# Nanobody design against an Actinomycetes glutaredoxin

Target, glutaredoxin from Actinomycetes: MKLRVFGSDWCRDCRRTKAQLDELGIAYEYLDVATDPALADEAETIAGRKNIPVVVYPDGSHQVEPSNAEVEAALKANGLL

Starting nanobody (VHH), numbered sequentially like the target: QVQLQESGGGLVQPGGSLRLSCTASESIFNAYAIGWYRQISGKERELVARIITRDGKIDYSDSVKGRFTITRDNTKNTVYLQMNSLKRGDTAVYYCNAFDLEGTRFDAIWGQGTQVTVSS

Predicted structure:
């Protein structure tokens, strides 16, 4: 149901995507992979590689290291914008 | 290949103490975070204690606060977990873990685990 973001505040791109979602007023669950190795394993499983951020949308699609434009497009596709 | 090497597990009576050691290569020892997790039989791994390398911040799980102490020895590239006032509920496999983050690339590096059994 809710948008999920796997990331870490030590990651600049994760902070940027988090800030984008905050500015747009999008509700999301932030899953900090640095605090929980199980979340790190899940992010790798979803993404197929060891990179963050990983954004998972309500429609089941995901993005890895997306640009702000790519996030915006996926939000529109999911009816969140 | 860089590894985490744990030692110090064993059998101890309730109320007893053990000290776990985790020795790493210099690069792994200086990862973003290094610490201890445990897996109680039938449960998911859970944080026990962790040190954030950059600022020295320490996180303890509520279940071990006041009883366990994590420390670093930079001269030996070793992290210790001093476990006091041990309870039967502390019985678990204890794992050393390092979390590395370089740009957007993360890596979670696990030791092999060391068994701690608290039993009379």
């Amino acid at each position: 149901m809710k948008l999920r973001v796997f990331g870490s505040d030590w990651c600049r791109d994760c902070r940027r995507t988090k800030a984008q979602l905050d500015e747009l007023g999008i509700a999301y669950e932030y899953l900090d992979v640095a605090t929980d190795p199980a979340l790190a394993d899940e992010a790798e499983t979803i993404a197929g590689r060891k990179n963050i951020p990983v954004v998972v949308y309500p429609d089941g699609s995901h993005q890895v290291e997306p640009s702000n434009a790519e996030v915006e497009a996926a939000l529109k596709a999911n009816g969140l914008l | 290949q860089v590894q985490l090497q744990e030692s110090g597990g064993g059998l101890v009576q309730p109320g007893g103490s053990l000290r776990l050691s985790c020795t790493a290569s210099e690069s792994i020892f200086n990862a973003y975070a290094i610490g201890w997790y445990r897996q109680i039989s039938g449960k998911e791994r859970e944080l026990v204690a962790r040190i954030i390398t950059r600022d020295g911040k320490i996180d303890y799980s509520d279940s071990v606060k006041g009883r366990f102490t994590i420390t670093r020895d930079n001269t030996k590239n070793t992290v210790y977990l001093q476990m006091n006032s041990l309870k039967r509920g502390d019985t678990a496999v204890y794992y050393c873990n390092a979390f590395d983050l370089e740009g957007t690339r993360f890596d979670a590096i696990w030791g092999q685990g060391t068994q701690v059994t608290v039993s009379s």

All structures and effects on binding are computed predictions, not measurements, and may be mistaken.

## 1. Arg105Asp

Arg105Asp, in the binder's CDR3, was predicted to bind more weakly than the parent sequence (the best design so far, here the starting one). Arg105 lay near the like-charged target Lys50, so an acid might have seemed a better partner. The variant had no reliable pose, however, and the contacts do not explain the loss.

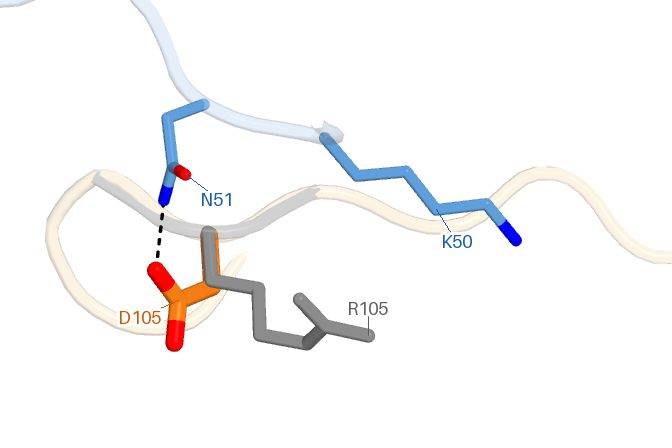
Arg105Asp near target Lys50 and Asn51, with the old side chain in gray, the new one in orange and target residues in blue. Each close-up shows one of several predicted models, with close polar atoms joined by dashes; the text counts only contacts that most of the models share.

## 2. Phe106Leu

Phe106Leu was predicted to be strongly deleterious. This CDR3 phenylalanine packed against target Ala40, Glu44, Lys50, Asn51 and Ile52, and shared a backbone hydrogen bond with Lys50. The variant could not be placed with confidence. Leucine is hydrophobic too, but probably too small to span this site between a helix and a loop.

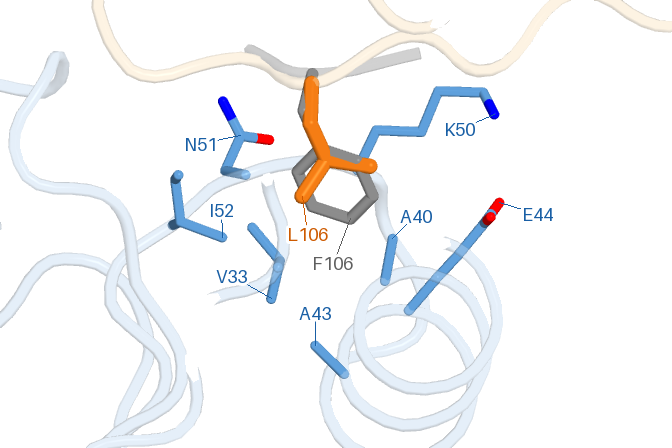
Phe106Leu with target Ala40, Glu44, Lys50, Asn51 and Ile52.

## 3. Arg54Phe and Phe106His

Together, Arg54Phe and Phe106His gave much weaker predicted binding and no dependable pose. In the parent sequence, CDR2 Arg54 rested against target Trp10. Histidine kept a ring at binder position 106, but a smaller, more polar one that may have filled the site poorly. Either substitution could have been responsible.

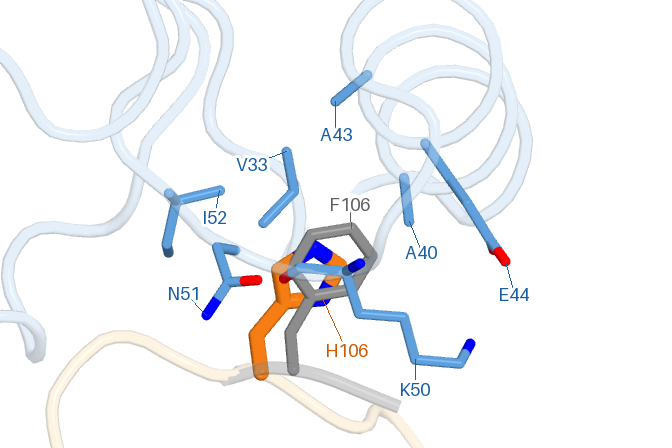
Phe106His among target Ala40, Glu44, Lys50, Asn51 and Ile52.

## 4. Gly103His and Phe106Ser

The variant with Gly103His and Phe106Ser was predicted to bind more weakly, and its placement was uncertain. CDR3 Gly103 had only grazed target Cys11. Histidine added bulk there, while serine removed the ring that had bridged target Ala40 and Ile52. Both could plausibly have hurt the fit.

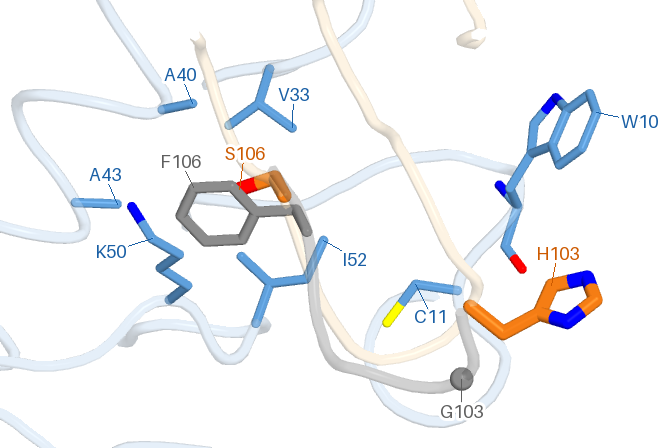
Gly103His and Phe106Ser with target Trp10, Cys11, Ala40, Lys50 and Ile52.

## 5. Leu101Phe

Leu101Phe was predicted to be deleterious. CDR3 Leu101 packed against target Trp10, Cys11 and Ile52. Phenylalanine kept Trp10 and Ile52 and reached Ser8 and Ala34, but lost Cys11. Elsewhere, binder Arg50 lost its packing on target Thr35, as did binder Phe106 on target Glu44, suggesting that the larger ring shifted how the nanobody sat.

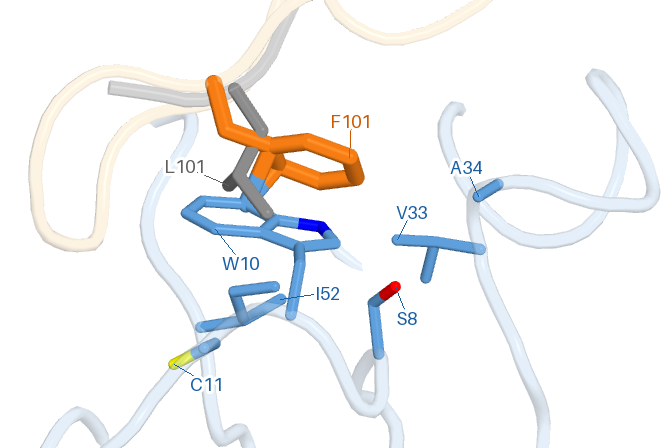
Leu101Phe with target Ser8, Trp10, Cys11, Ala34 and Ile52.

## 6. Ile52Met

Substituting the binder's own Ile52, in CDR2, with Ile52Met was predicted to be neutral. Neither side chain made a lasting contact with the target, which probably explains why one hydrophobic residue could stand in for the other. The substitution was not retained.

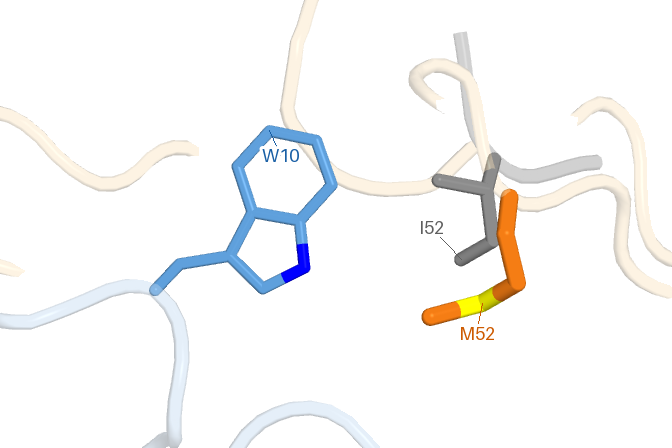
Binder Ile52Met near target Trp10.

## 7. Arg50Leu and Leu101Phe

Combining Arg50Leu with Leu101Phe was predicted to weaken binding greatly and left no trustworthy pose. The binder's CDR2 Arg50 had lain against target Thr35. Since Leu101Phe alone was less damaging, the shorter, uncharged leucine at position 50 probably added to the loss, at least in this pairing.

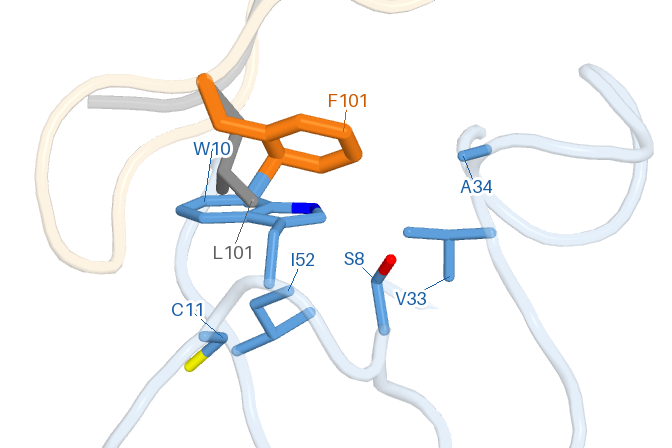
Leu101Phe, one of the two substitutions, near target Trp10, Cys11, Ala34 and Ile52.

## 8. Phe106Trp

With Phe106Trp, the binder was predicted to bind more tightly, and this variant became the parent sequence. Tryptophan touched the same target residues as phenylalanine (Ala40, Glu44, Lys50, Asn51 and Ile52) and preserved the backbone hydrogen bond to Lys50. Its broader ring probably covered the site more fully, consistent with the poorer predictions for variants carrying smaller residues here.

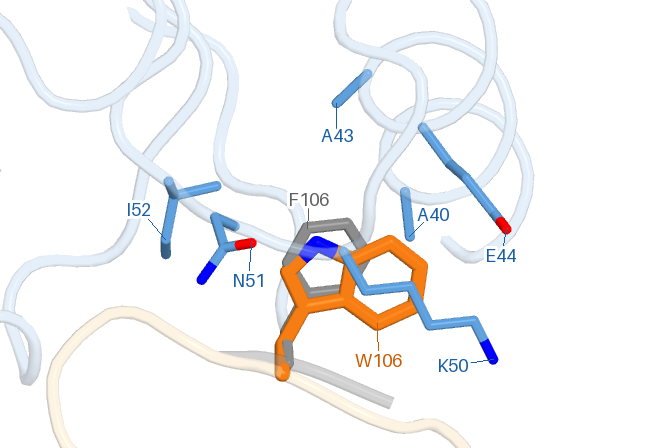
Phe106Trp against target Ala40, Glu44, Lys50, Asn51 and Ile52.

## 9. Gly103Ile

Gly103Ile was predicted to be highly deleterious, with no well-defined pose. The glycine's light touch on target Cys11 does not account for so large an effect. Glycine allows backbone angles that a branched residue resists, so it may have let CDR3 turn between its contact residues Leu101 and Thr104.

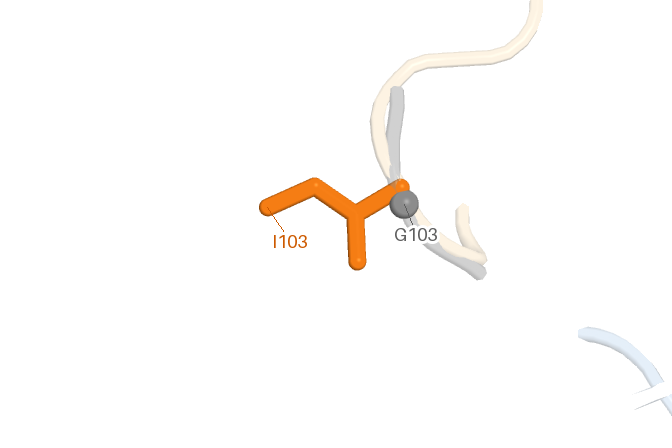
Gly103Ile, with no target residue near enough to be drawn.

## 10. Leu101Asn

Predicted binding was far weaker with Leu101Asn, and the complex could not be modelled reliably. Asparagine is close to leucine in size but polar. It was probably ill suited to the largely nonpolar patch formed by target Trp10, Cys11 and Ile52.

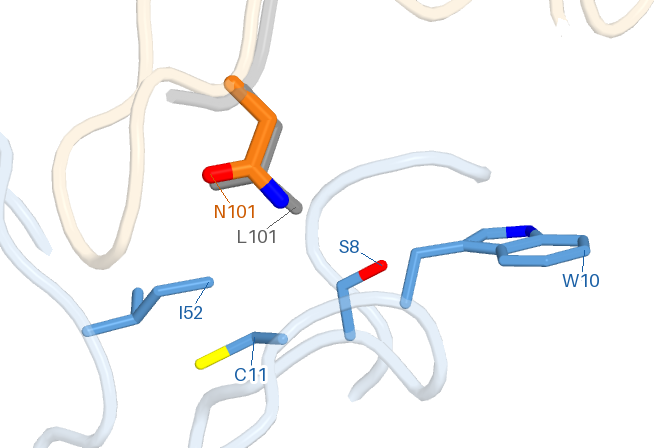
Leu101Asn near target Ser8, Trp10, Cys11 and Ile52.

## 11. Leu101Trp

The Leu101Trp variant was predicted to bind much more weakly and had no settled pose. Tryptophan could offer ample nonpolar surface to target Trp10, Cys11 and Ile52, but was probably too bulky for the space that leucine occupied. The milder loss with phenylalanine fitted that reading.

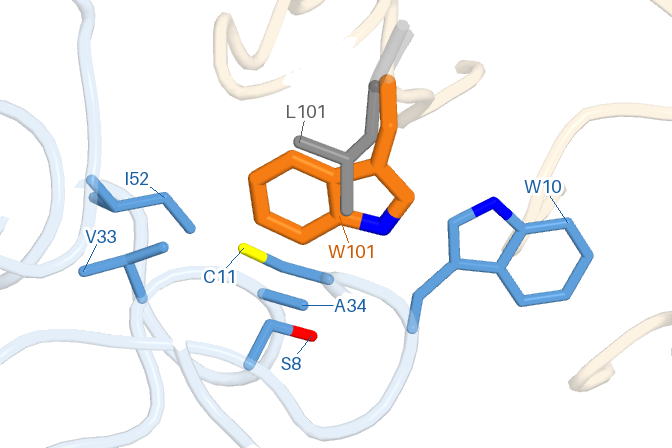
Leu101Trp with target Ser8, Trp10, Cys11, Ala34 and Ile52.

## 12. Leu101Ile and Thr104Val

Leu101Ile with Thr104Val was predicted to be deleterious. Isoleucine stayed against target Trp10 and gained a backbone hydrogen bond to it, but no longer packed on Cys11 or Ile52. Valine, also in CDR3, kept threonine's packing on target Asp13 and Glu65 and its backbone pairing with Ile52. Lacking a hydroxyl, it lost the hydrogen bonds to Asn51 and Glu65. Either set of losses could explain the result.

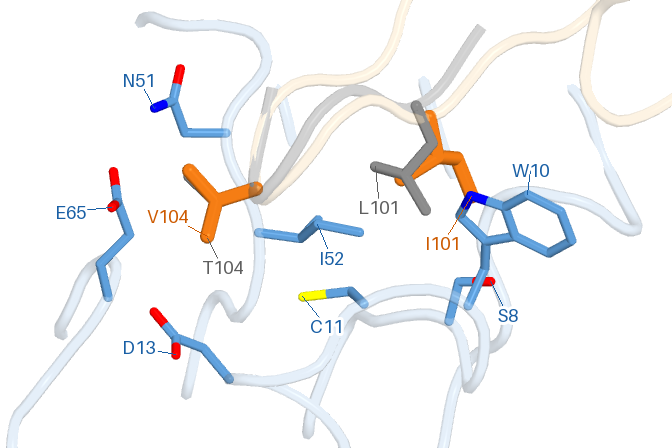
Leu101Ile and Thr104Val with target Trp10, Cys11, Asp13, Asn51, Ile52 and Glu65.

## 13. Arg50Ser and Phe99Leu

A variant carrying Arg50Ser and Phe99Leu was predicted to bind far more weakly and could not be positioned reliably. In the parent sequence, binder Arg50 brushed target Ala34 and Thr35, while CDR3 Phe99 packed on target Val33 and Ala34. Shortening both may have loosened the hold on this helical stretch, though their separate effects were unknown.

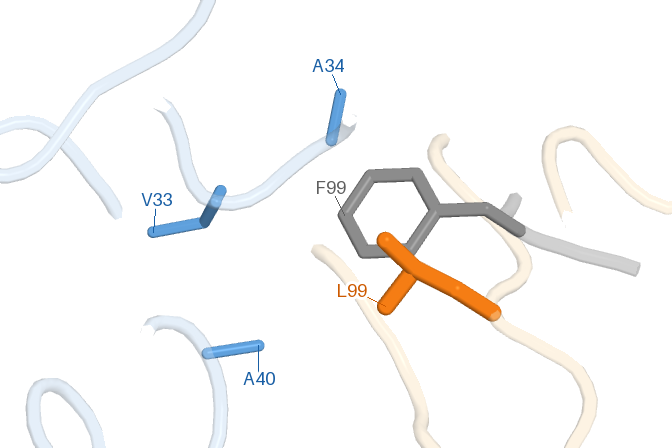
Phe99Leu near target Val33, Ala34 and Ala40.

## 14. Gly103Leu and Asp107Gly

The pair Gly103Leu and Asp107Gly was predicted to be severely deleterious, and no credible pose emerged. Glycine at CDR3 position 107 removed the acid that had formed a salt bridge with target Lys50. Leucine at 103, beside target Cys11, may have strained the loop as proposed for isoleucine. Neither could be singled out.

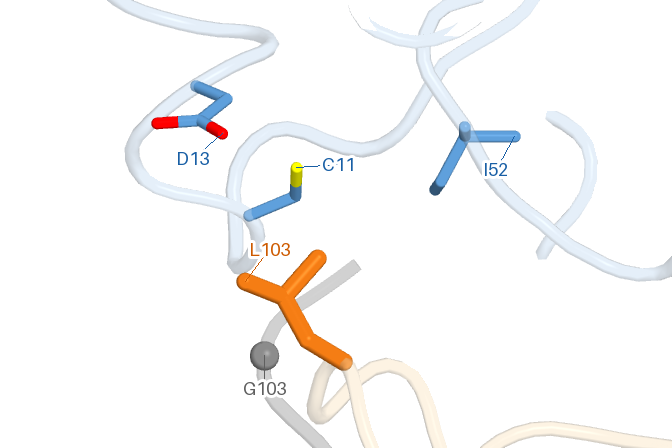
Gly103Leu laid onto the parent sequence's pose, with target Cys11, Asp13 and Ile52.

## 15. Tyr32Gly

Tyr32Gly, in CDR1, was predicted to weaken binding. The tyrosine had packed against target Trp10 and Ala34, whereas glycine only skimmed Trp10. Binder Ala33, Ile52 and Phe99 gained contacts with that tryptophan, but these apparently did not make up for the missing aromatic ring.

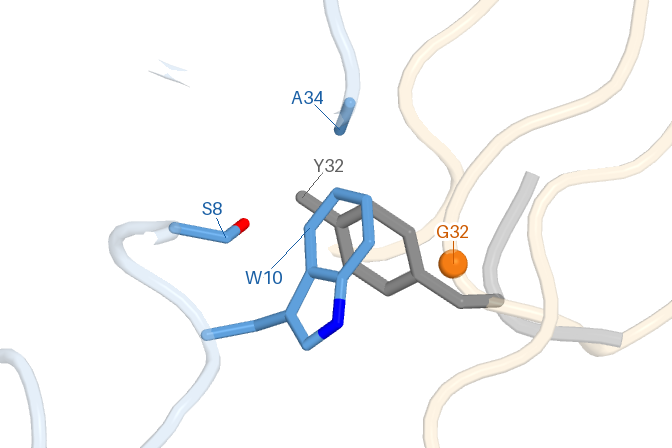
Tyr32Gly beside target Ser8, Trp10 and Ala34.

## 16. Asp107Glu and Ala108Asn

Asp107Glu together with Ala108Asn was predicted to be beneficial, and both entered the parent sequence. Glutamate kept the salt bridge to target Lys50 and, being one carbon longer, also packed against it. Binder Asn108 lightly touched target Pro37 and Ala40, where alanine had made no stable contact. The gain could have come from either or both.

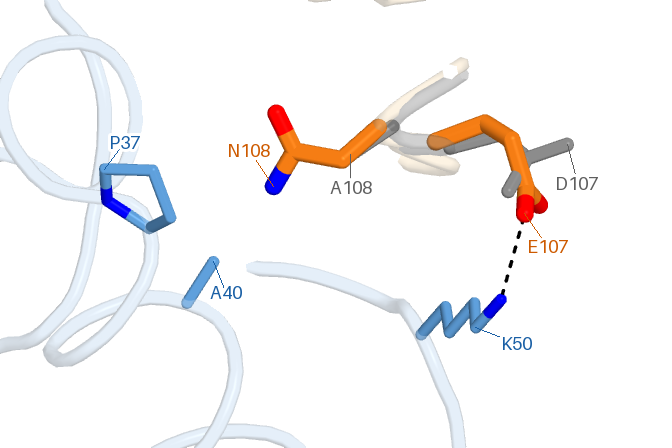
Asp107Glu and Ala108Asn with target Pro37, Ala40 and Lys50.

## 17. Glu107Arg

The charge reversal Glu107Arg was predicted to bind more weakly. Both the salt bridge and the packing with target Lys50 disappeared, and arginine found no lasting partner. This suggested that a negative charge suited the position facing that lysine.

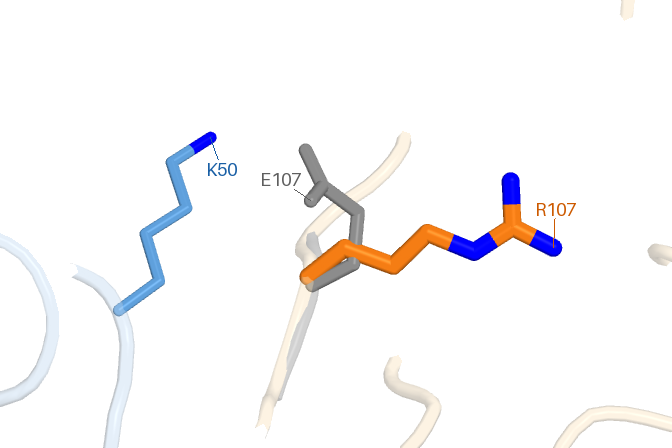
Glu107Arg near target Lys50.

## 18. Gly103Lys and Thr104Arg

With Gly103Lys and Thr104Arg, the nanobody was predicted to bind much more weakly. Lysine, like glycine, only grazed target Cys11. Arginine kept the backbone pairing with target Ile52 and formed a salt bridge with Glu65, but lost threonine's packing on Asp13 and hydrogen bond to Asn51. Binder Trp106 gained a hydrogen bond to the target Lys50 backbone while losing its packing on Asn51. The new polar contacts apparently could not offset these losses, the replacement of the glycine, or both.

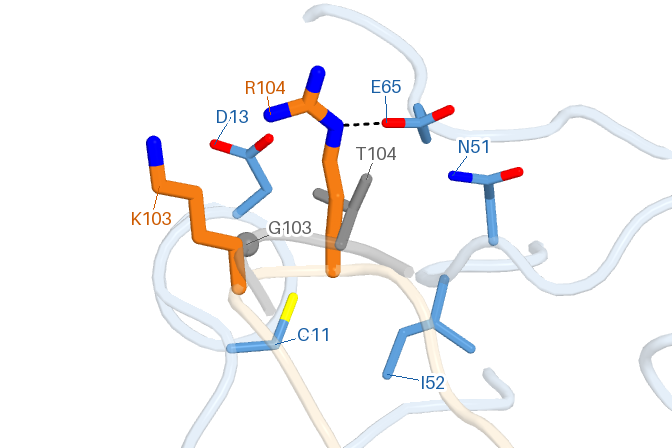
Gly103Lys and Thr104Arg with target Cys11, Asp13, Asn51, Ile52 and Glu65.

## 19. Ala33Ser

Ala33Ser, in CDR1, was predicted to bind more tightly and was carried forward. Neither alanine nor serine held a steady contact with the target. Binder Arg50, however, now packed against target Thr35 and hydrogen-bonded to its backbone. The serine may have acted indirectly by helping to position that arginine.

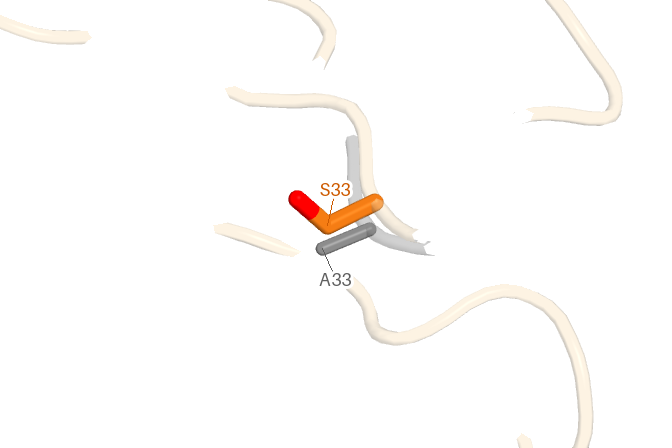
Ala33Ser, with no target residue within drawing distance.

## The final design and what the target favors

The best design carried Ala33Ser, Phe106Trp, Asp107Glu and Ala108Asn. It had a confidently modelled interface and was predicted to bind much more tightly than the starting nanobody.

Final sequence: QVQLQESGGGLVQPGGSLRLSCTASESIFNAYSIGWYRQISGKERELVARIITRDGKIDYSDSVKGRFTITRDNTKNTVYLQMNSLKRGDTAVYYCNAFDLEGTRWENIWGQGTQVTVSS

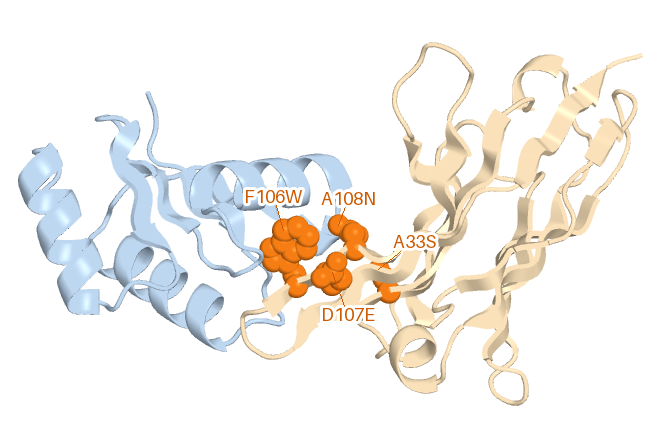
The final complex, with the target in pale blue, the binder in pale orange and the side chains that differ from the start as orange spheres.

The predictions favored an interface carried mainly by CDR3. Binder position 106 did best with a large aromatic, tryptophan, spanning target Ala40, Glu44 and the Lys50 to Ile52 loop. Position 101 favored leucine, a medium-sized nonpolar fit for target Trp10, Cys11 and Ile52. An acid at 107 paired with target Lys50, and glutamate did well alongside Asn108. Thr104 supplied a small hydroxyl-bearing side chain for target Asn51 and Glu65, although it was never substituted alone.

Around this core, the models favored an aromatic Tyr32 against target Trp10 and Ala34, and Ser33 with Arg50 reaching target Thr35. Binder Arg54 rested on target Trp10, Phe99 on Val33 and Ala34, and the untested framework residues Tyr37 and Trp110 on Pro37.

The predictions argued against shrinking binder positions 32 or 106, placing aromatic or polar residues at 101, replacing Gly103, putting a positive charge at 107, or exchanging Arg105 for aspartate, even beside the target's Lys50.